# Nanobody mutations against a YgjP-like metallopeptidase domain

The target is a bacterial YgjP-like metallopeptidase domain-containing protein.

Target sequence: MSKWKDKYEFKKEVVKYADKLDVTFKRISVRPMSRKWASCSTDGNLNFNDELIEMDKKLGRYVIVHELLHFHYPNHGKLWKSLMRAYLGDYEKLEKQLKSISCR

Starting nanobody binder, numbered sequentially rather than by an antibody scheme: EVQLVESGGGLVQAGGSLRLSCAASGFTISIAYATWYRQAPGKEREWVAAIDSDGSTLYADSVKGRFTISRDNSKNTVYLQMNSLKPEDTAVYYCNVRIVDPRIRRGRYWGQGTQVTVSS

The two are predicted to dock like this:
Amino acid sequence: MSKWKDKYEFKKEVVKYADKLDVTFKRISVRPMSRKWASCSTDGNLNFNDELIEMDKKLGRYVIVHELLHFHYPNHGKLWKSLMRAYLGDYEKLEKQLKSISCR
Amino acid sequence: EVQLVESGGGLVQAGGSLRLSCAASGFTISIAYATWYRQAPGKEREWVAAIDSDGSTLYADSVKGRFTISRDNSKNTVYLQMNSLKPEDTAVYYCNVRIVDPRIRRGRYWGQGTQVTVSS
Repeated sequence: MSKWKDKYEFKKEVVKYADKLDVTFKRISVRPMSRKWASCSTDGNLNFNDELIEMDKKLGRYVIVHELLHFHYPNHGKLWKSLMRAYLGDYEKLEKQLKSISCR
Repeated sequence: EVQLVESGGGLVQAGGSLRLSCAASGFTISIAYATWYRQAPGKEREWVAAIDSDGSTLYADSVKGRFTISRDNSKNTVYLQMNSLKPEDTAVYYCNVRIVDPRIRRGRYWGQGTQVTVSS
């Protein structure tokens, strides 16, 4: 129940959050990446690590909201943290889970 | 100076087809992330289909297999081919683009909308 169907479902979720957060981009890619879950180029290309597709949806949502909020809030200040909690709940638990995966 | 003009809407019987067009001016459509949205009376606007700058497409589950988004760069136009139309497809359809280009104010741009009405 908690897994992504495919990369297209993931991209649709990115668009959904981008609409809510008023974020502009020109392309979304889900592709192999090393040592990063996501990145955004100044040219408007959003990249997400394809390993996220095989994980719990909550982890993928964490990465999406995290990256999109940085378009408006470049630091992890109070407002950024407040919005992360509003969209994700206990996002710090999700962050910890992701860190335990990436170094294995 | 960025403009989007939708056309092709109208009244059609269930099971029928329509082709919507979104003609762009003031920028080159191939550099944009283009999206069709729709809004039925009393409902929130929902996204329907998207095509990115390299031609990759996405569809809402409710329209997948029935609708096709496409782009004709020579006409600077994005299309939405709508087949097997259902009464629940009745809505105002909006073209939207996201533009990331140093010559144009970065942001989202909307057309005025075109009405699609599907009767049983």

All structures here are generated by a model, and their effects on binding are predictions, not measurements.

## The CDR2 and CDR3 loops

Problem: How does the binder mutant S53->G + Y59->D + R106->L, altered in CDR2 and CDR3, compare with the starting design?

Solution: Predicted affinity falls sharply. In the starting design, binder S53 makes a backbone-to-backbone hydrogen bond with target K26, the backbone of Y59 bonds to target K12, and R106 rests against target T24. The mutant cannot be placed reliably on the target, and no single mutation can be blamed. The starting design remains the running best.

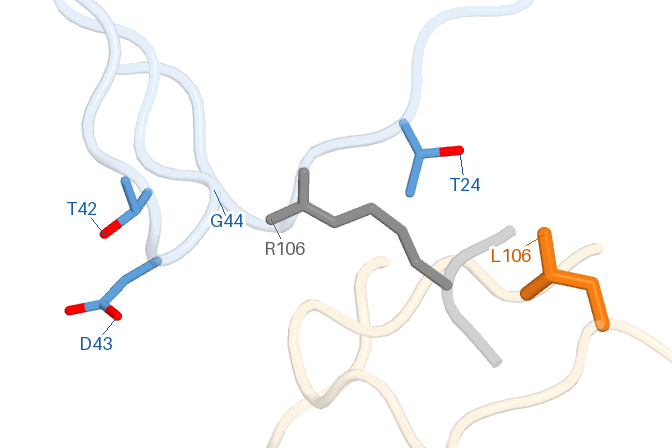
R106->L overlaid on the earlier pose near target T24, T42, D43 and G44, with the old side chain gray, the new one orange and target residues blue. The close-ups each come from a single predicted structure, whose polar contacts are dashed; only those that persist from model to model count as bonds in the text.

Problem: What does G107->N, in the binder's CDR3, do?

Solution: It is expected to hurt badly. G107 only grazes target T24, yet with asparagine the model finds no dependable binding arrangement. Contacts do not explain this, though the loop may need glycine's backbone freedom or lack of bulk. Glycine stays.

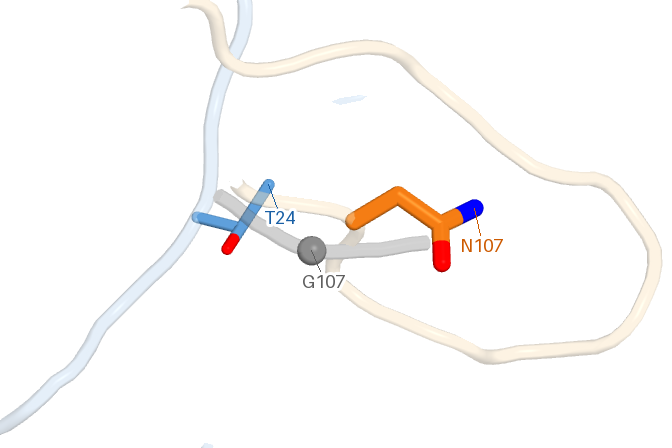
G107->N overlaid on the earlier pose beside target T24.

Problem: What is the effect of R103->S, in the middle of the binder's CDR3?

Solution: Predicted affinity decreases, and the mutation is dropped. R103 has no consistent contact with the target, but the serine mutant's placement becomes uncertain. No lost interaction accounts for the result, so any effect on loop shape or overall charge is conjecture.

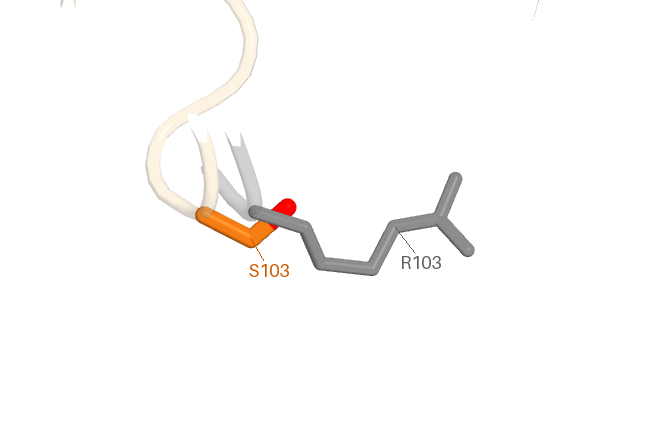
R103->S, with no target residue near enough to draw.

Problem: How does the binder fare with D52->Q in CDR2?

Solution: This mutant is far inferior by the score. D52 lies against target R27, placing a short, negative side chain beside a positive one. Glutamine is longer and neutral, and either difference might explain why the complex is no longer modelled with confidence. The starting design is still the running best.

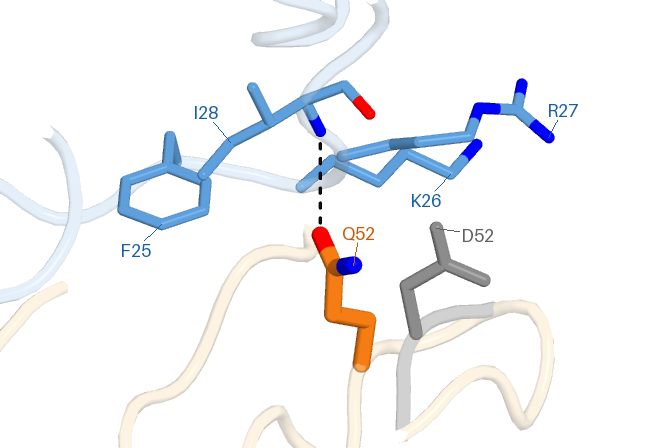
D52->Q beside target F25, K26, R27 and I28.

## CDR1 and the CDR3 loop

Problem: What follows from I31->S in the binder's CDR1?

Solution: Predicted affinity rises, making this mutant the running best. Isoleucine and serine both merely brush target K26, so the contacts at this position offer no explanation. A small polar residue may suit the edge of the interface better than a branched hydrophobic one.

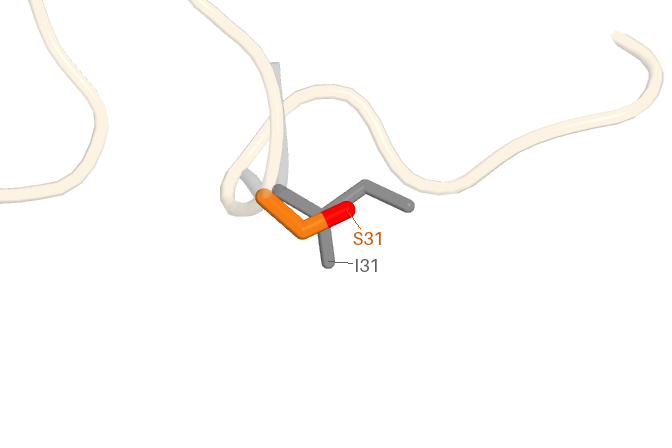
I31->S, with no target residue within drawing range.

Problem: With S31 in place, what does R98->L do near the start of the binder's CDR3?

Solution: It is expected to reduce affinity greatly. R98 forms a salt bridge with target D19, hydrogen-bonds to the backbone of target V23, and leans on target T24 and F25. Leucine can supply nonpolar contact but neither polar interaction, and the mutant has no trustworthy docked position. In this sequence context, the polar contacts appear hard to spare. The running best keeps R98.

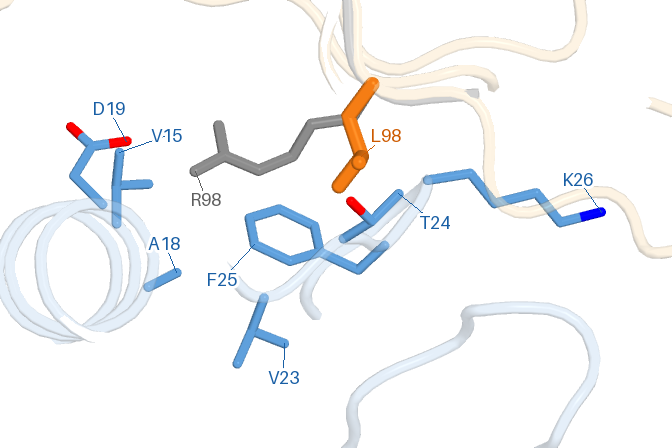
R98->L overlaid on the earlier pose near target D19, V23, T24 and F25.

Problem: How does A32->V, in the binder's CDR1, compare with the running best?

Solution: Predicted affinity is essentially unchanged. Valine, like alanine, only skims target K26, so its extra bulk adds no real packing. Elsewhere, binder V100 loses contact with target G44 at no evident net cost. The mutation is not carried forward from this mutant.

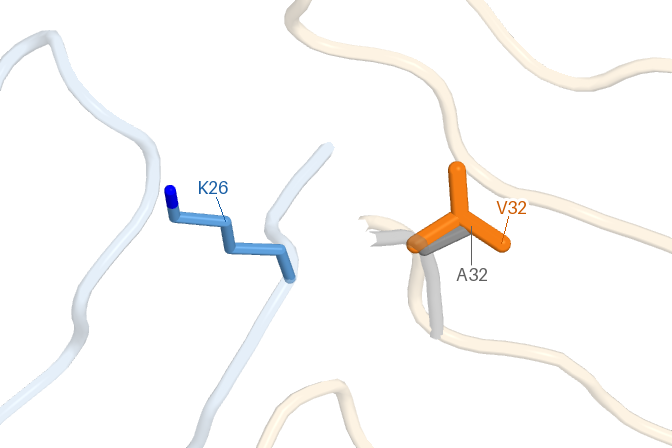
A32->V next to target K26.

Problem: What happens with V100->N in the binder's CDR3?

Solution: Predicted affinity drops steeply. V100 nestles against target T24, F25, D43 and G44, whereas the asparagine mutant cannot be positioned with any certainty. An amide is probably a poor substitute for a compact hydrophobic group beside the ring of target F25. Valine stays.

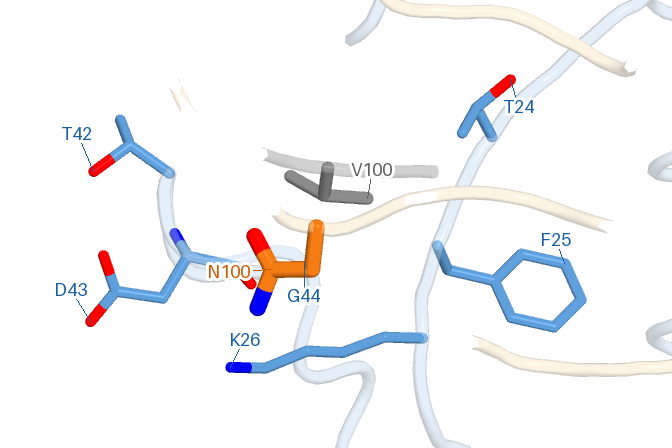
V100->N overlaid on the earlier pose near target T24, F25, D43 and G44.

Problem: What is the effect of S31->P in the binder's CDR1?

Solution: It is expected to hurt severely. S31 has only a glancing contact with target K26, but proline leaves the binding arrangement unresolved. Proline restricts the backbone and lacks an amide hydrogen, so a distorted CDR1 is a plausible cause. The mutant is set aside.

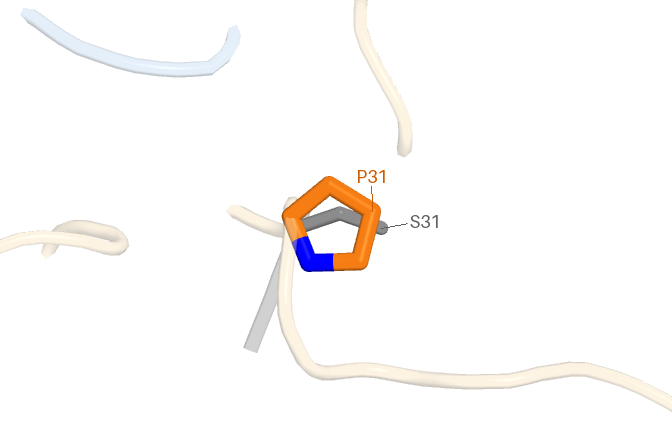
S31->P overlaid on the earlier pose, with no target residue close enough to show.

Problem: How does S31->Y fare at the same binder position?

Solution: The mutant is inferior by the score. Tyrosine makes the same marginal contact with target K26 as serine, so its ring finds no new partner. The contacts do not separate the two, but serine's advantage over isoleucine, proline and tyrosine suggests a preference for a small, polar, unconstrained residue. S31 is retained.

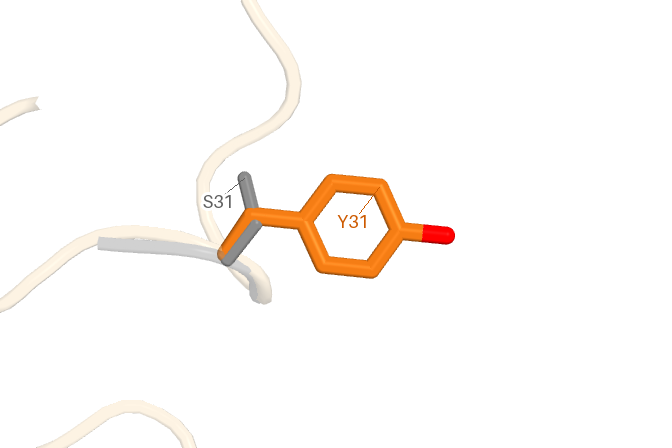
S31->Y, with no target residue near enough to appear.

## CDR2 and its neighboring loops

Problem: What does the binder combination T57->K + G107->Q + R108->S, spanning CDR2 and CDR3, do?

Solution: Predicted affinity decreases dramatically, and the running best stands. Binder T57 and G107 have only faint contact with target Y8 and T24 respectively, while R108 forms salt bridges with target D19 and D22. No reliable complex emerges for the mutant. Serine cannot pair charges with those aspartates, but replacing G107 has already proved costly alone, so the cause cannot be assigned.

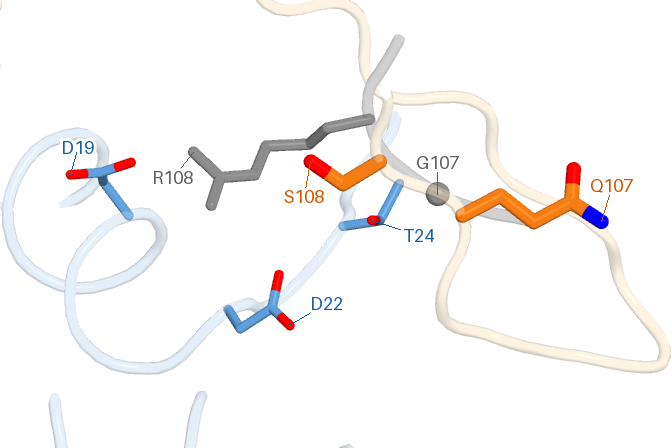
R108->S and G107->Q near target D19, D22 and T24.

Problem: How does the binder fare with D52->T + Y59->I in CDR2, together with R108->Q in CDR3?

Solution: The combination is expected to reduce affinity by a wide margin and is discarded. It removes the negative charge beside target R27, the positive charge facing target D19 and D22, and the tyrosine whose backbone bonds to target K12. The mutant's placement is too uncertain to read new contacts. Weaker charge complementarity is a reasonable guess, although no mutation is isolated.

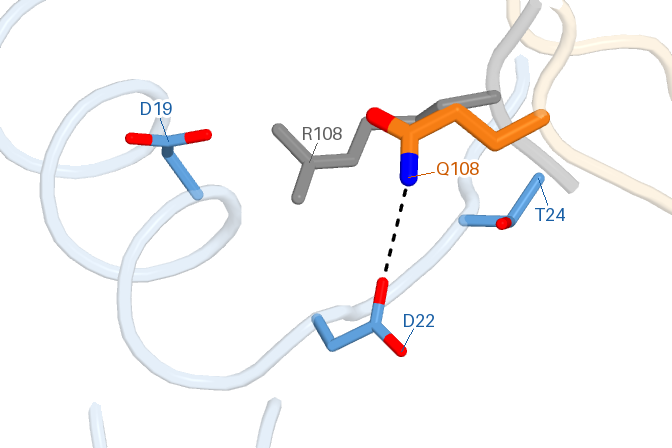
R108->Q near target D19, D22 and T24.

Problem: What follows from Y33->S + S53->T + G107->L, one mutation in each of the binder's CDRs?

Solution: The result is far inferior by the score. In the running best, Y33 sits against target V15, F25 and K26, while S53 touches target K26 and bonds to its backbone. G107 just reaches target T24. The mutant yields no convincing complex. Losing the aromatic ring, crowding position 53 or giving up glycine could each contribute, and none of these mutations is kept.

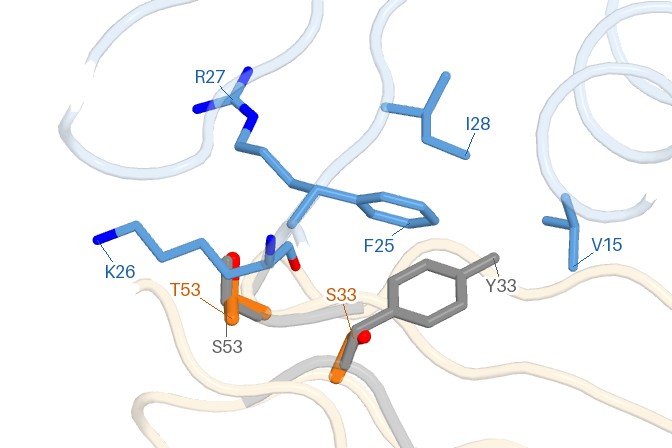
Y33->S and S53->T overlaid on the earlier pose near target V15, F25, K26 and R27.

Problem: What is the effect of D52->E in the binder's CDR2?

Solution: Predicted affinity falls a long way. Glutamate preserves the charge that D52 presents to target R27, yet the model cannot settle on a bound arrangement. Charge alone therefore seems insufficient. Together with the glutamine mutant and the combination containing threonine, this suggests that aspartate's particular length and shape matter. D52 stays.

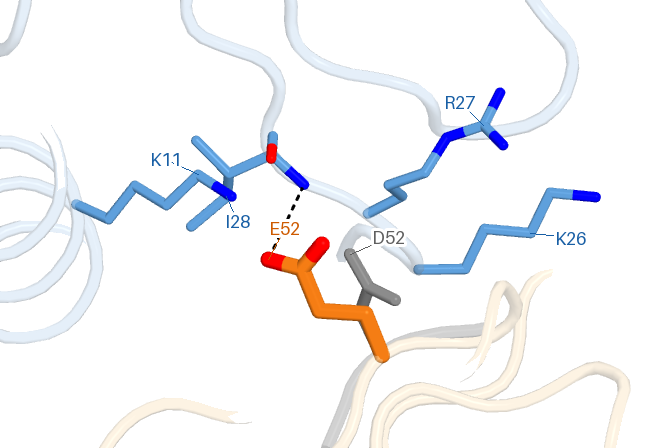
D52->E near target K11, K26, R27 and I28.

## Around target T24, F25 and K26

Problem: What does Y33->F do in the binder's CDR1?

Solution: It is expected to enhance affinity. Phenylalanine keeps tyrosine's contacts with target V15, F25 and K26, and also reaches target I28. Removing the hydroxyl probably lets the ring settle into this largely nonpolar patch without burying a polar group. The mutant, carrying S31 and F33, becomes the running best.

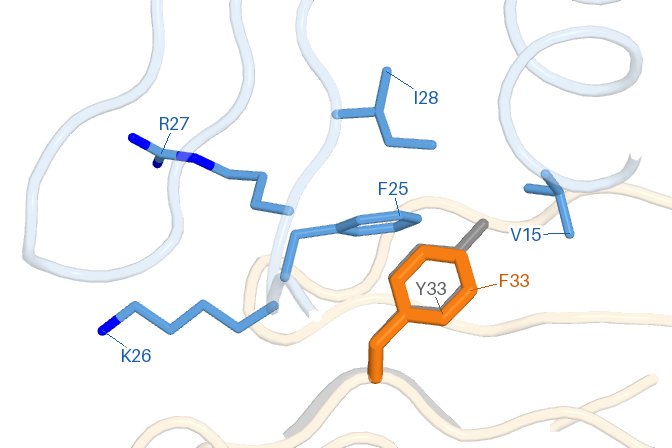
Y33->F among target V15, F25, K26, R27 and I28.

Problem: How does V100->Q, in the binder's CDR3, compare with the running best?

Solution: Predicted affinity decreases. Glutamine keeps contact with target T24, F25 and G44, adds contact with target K26, and hydrogen-bonds to the backbone of target T24. However, it loses target D43, and binder R106 gives up its own bond to that backbone. The new bond thus seems to be an exchange rather than a gain. As with asparagine, a polar amide appears less suitable here than valine, which is retained.

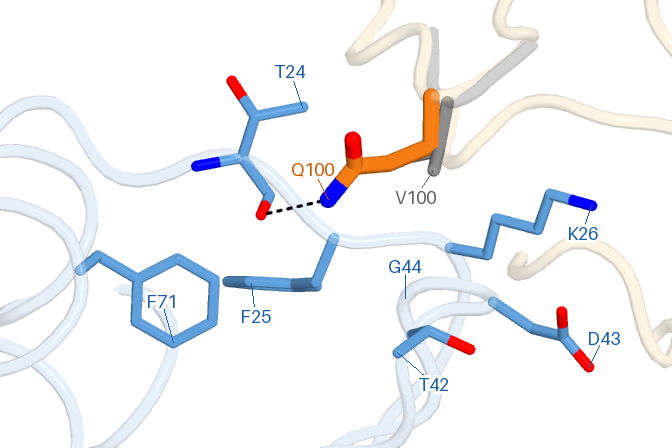
V100->Q near target T24, F25, K26, D43 and G44.

Problem: How does the binder fare with A32->V + Y59->R + R98->L, in CDR1, CDR2 and CDR3 respectively?

Solution: Predicted affinity increases, and this mutant becomes the running best. Binder V32 still only grazes target K26, and R59 keeps the backbone bond to target K12. L98 retains contact with target T24 and F25 but gives up arginine's salt bridge to target D19 and its bond to target V23.

Other contacts shift as well. Binder V100 now meets target K26, R106 gains a hydrogen bond to target T24, and R108 bonds to the backbone of target A18. Meanwhile, binder F33 loses target I28, and framework Y37 loses both its packing and its hydrogen bond with target D19.

Earlier, R98->L alone was predicted to be very harmful and A32->V alone was neutral, but both were tested with Y33 rather than F33. Y59->R is never tested alone. Leucine's effect therefore seems to depend on its context, and no single mutation earns the credit.

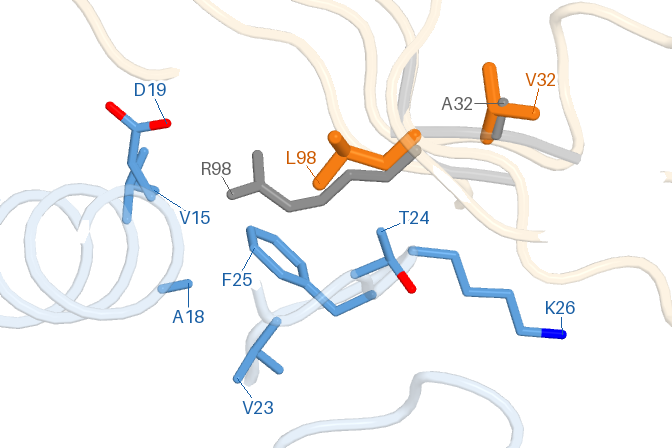
R98->L and A32->V near target D19, V23, T24, F25 and K26.

## What the target wants from a binder

The best design overall carries I31->S + A32->V + Y33->F + Y59->R + R98->L. Its predicted affinity is far above that of the starting design, and its interface is modelled with confidence.

Final binder sequence: EVQLVESGGGLVQAGGSLRLSCAASGFTISSVFATWYRQAPGKEREWVAAIDSDGSTLRADSVKGRFTISRDNSKNTVYLQMNSLKPEDTAVYYCNVLIVDPRIRRGRYWGQGTQVTVSS

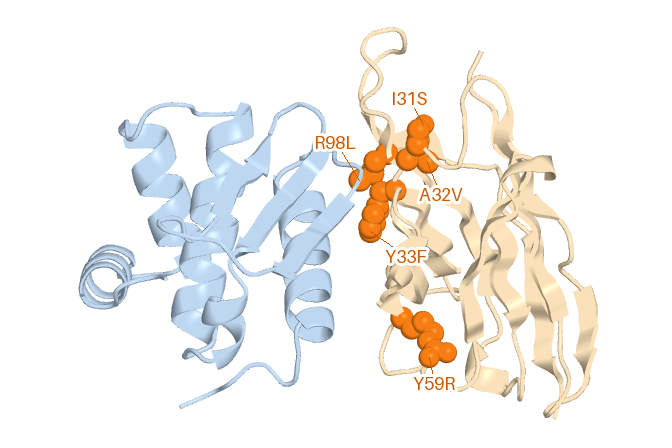
The whole final complex, with the target pale blue, the binder pale orange and side chains that differ from the start as orange spheres.

The predictions favor nonpolar side chains around target F25. Binder F33 covers target V15, F25 and K26, while L98 and V100 meet target T24 and F25. Phenylalanine is preferred to tyrosine at 33, and valine to either amide at 100. Leucine at 98 is supported only alongside V32, F33 and R59.

Around that patch, the modelled interface relies on polar and charged partners. Binder D52 and D54 lie against target R27, and S53 bonds to the backbone of target K26. Binder R108 pairs with target D19, and R106 bonds to target T24 and T42. On the target's helix, K12 pairs with binder D61, bonds to the backbone of binder R59, and contacts binder W47 and L58. Several of these binder residues are never mutated alone, so their roles rest mainly on the structures.

The predictions also favor serine at binder position 31, arginine at 103 and glycine at 107, although none makes much contact with the target. They argue against proline or bulky residues at 31, replacing aspartate at 52 even with glutamate, polar amides at 100, and removing R98 in isolation.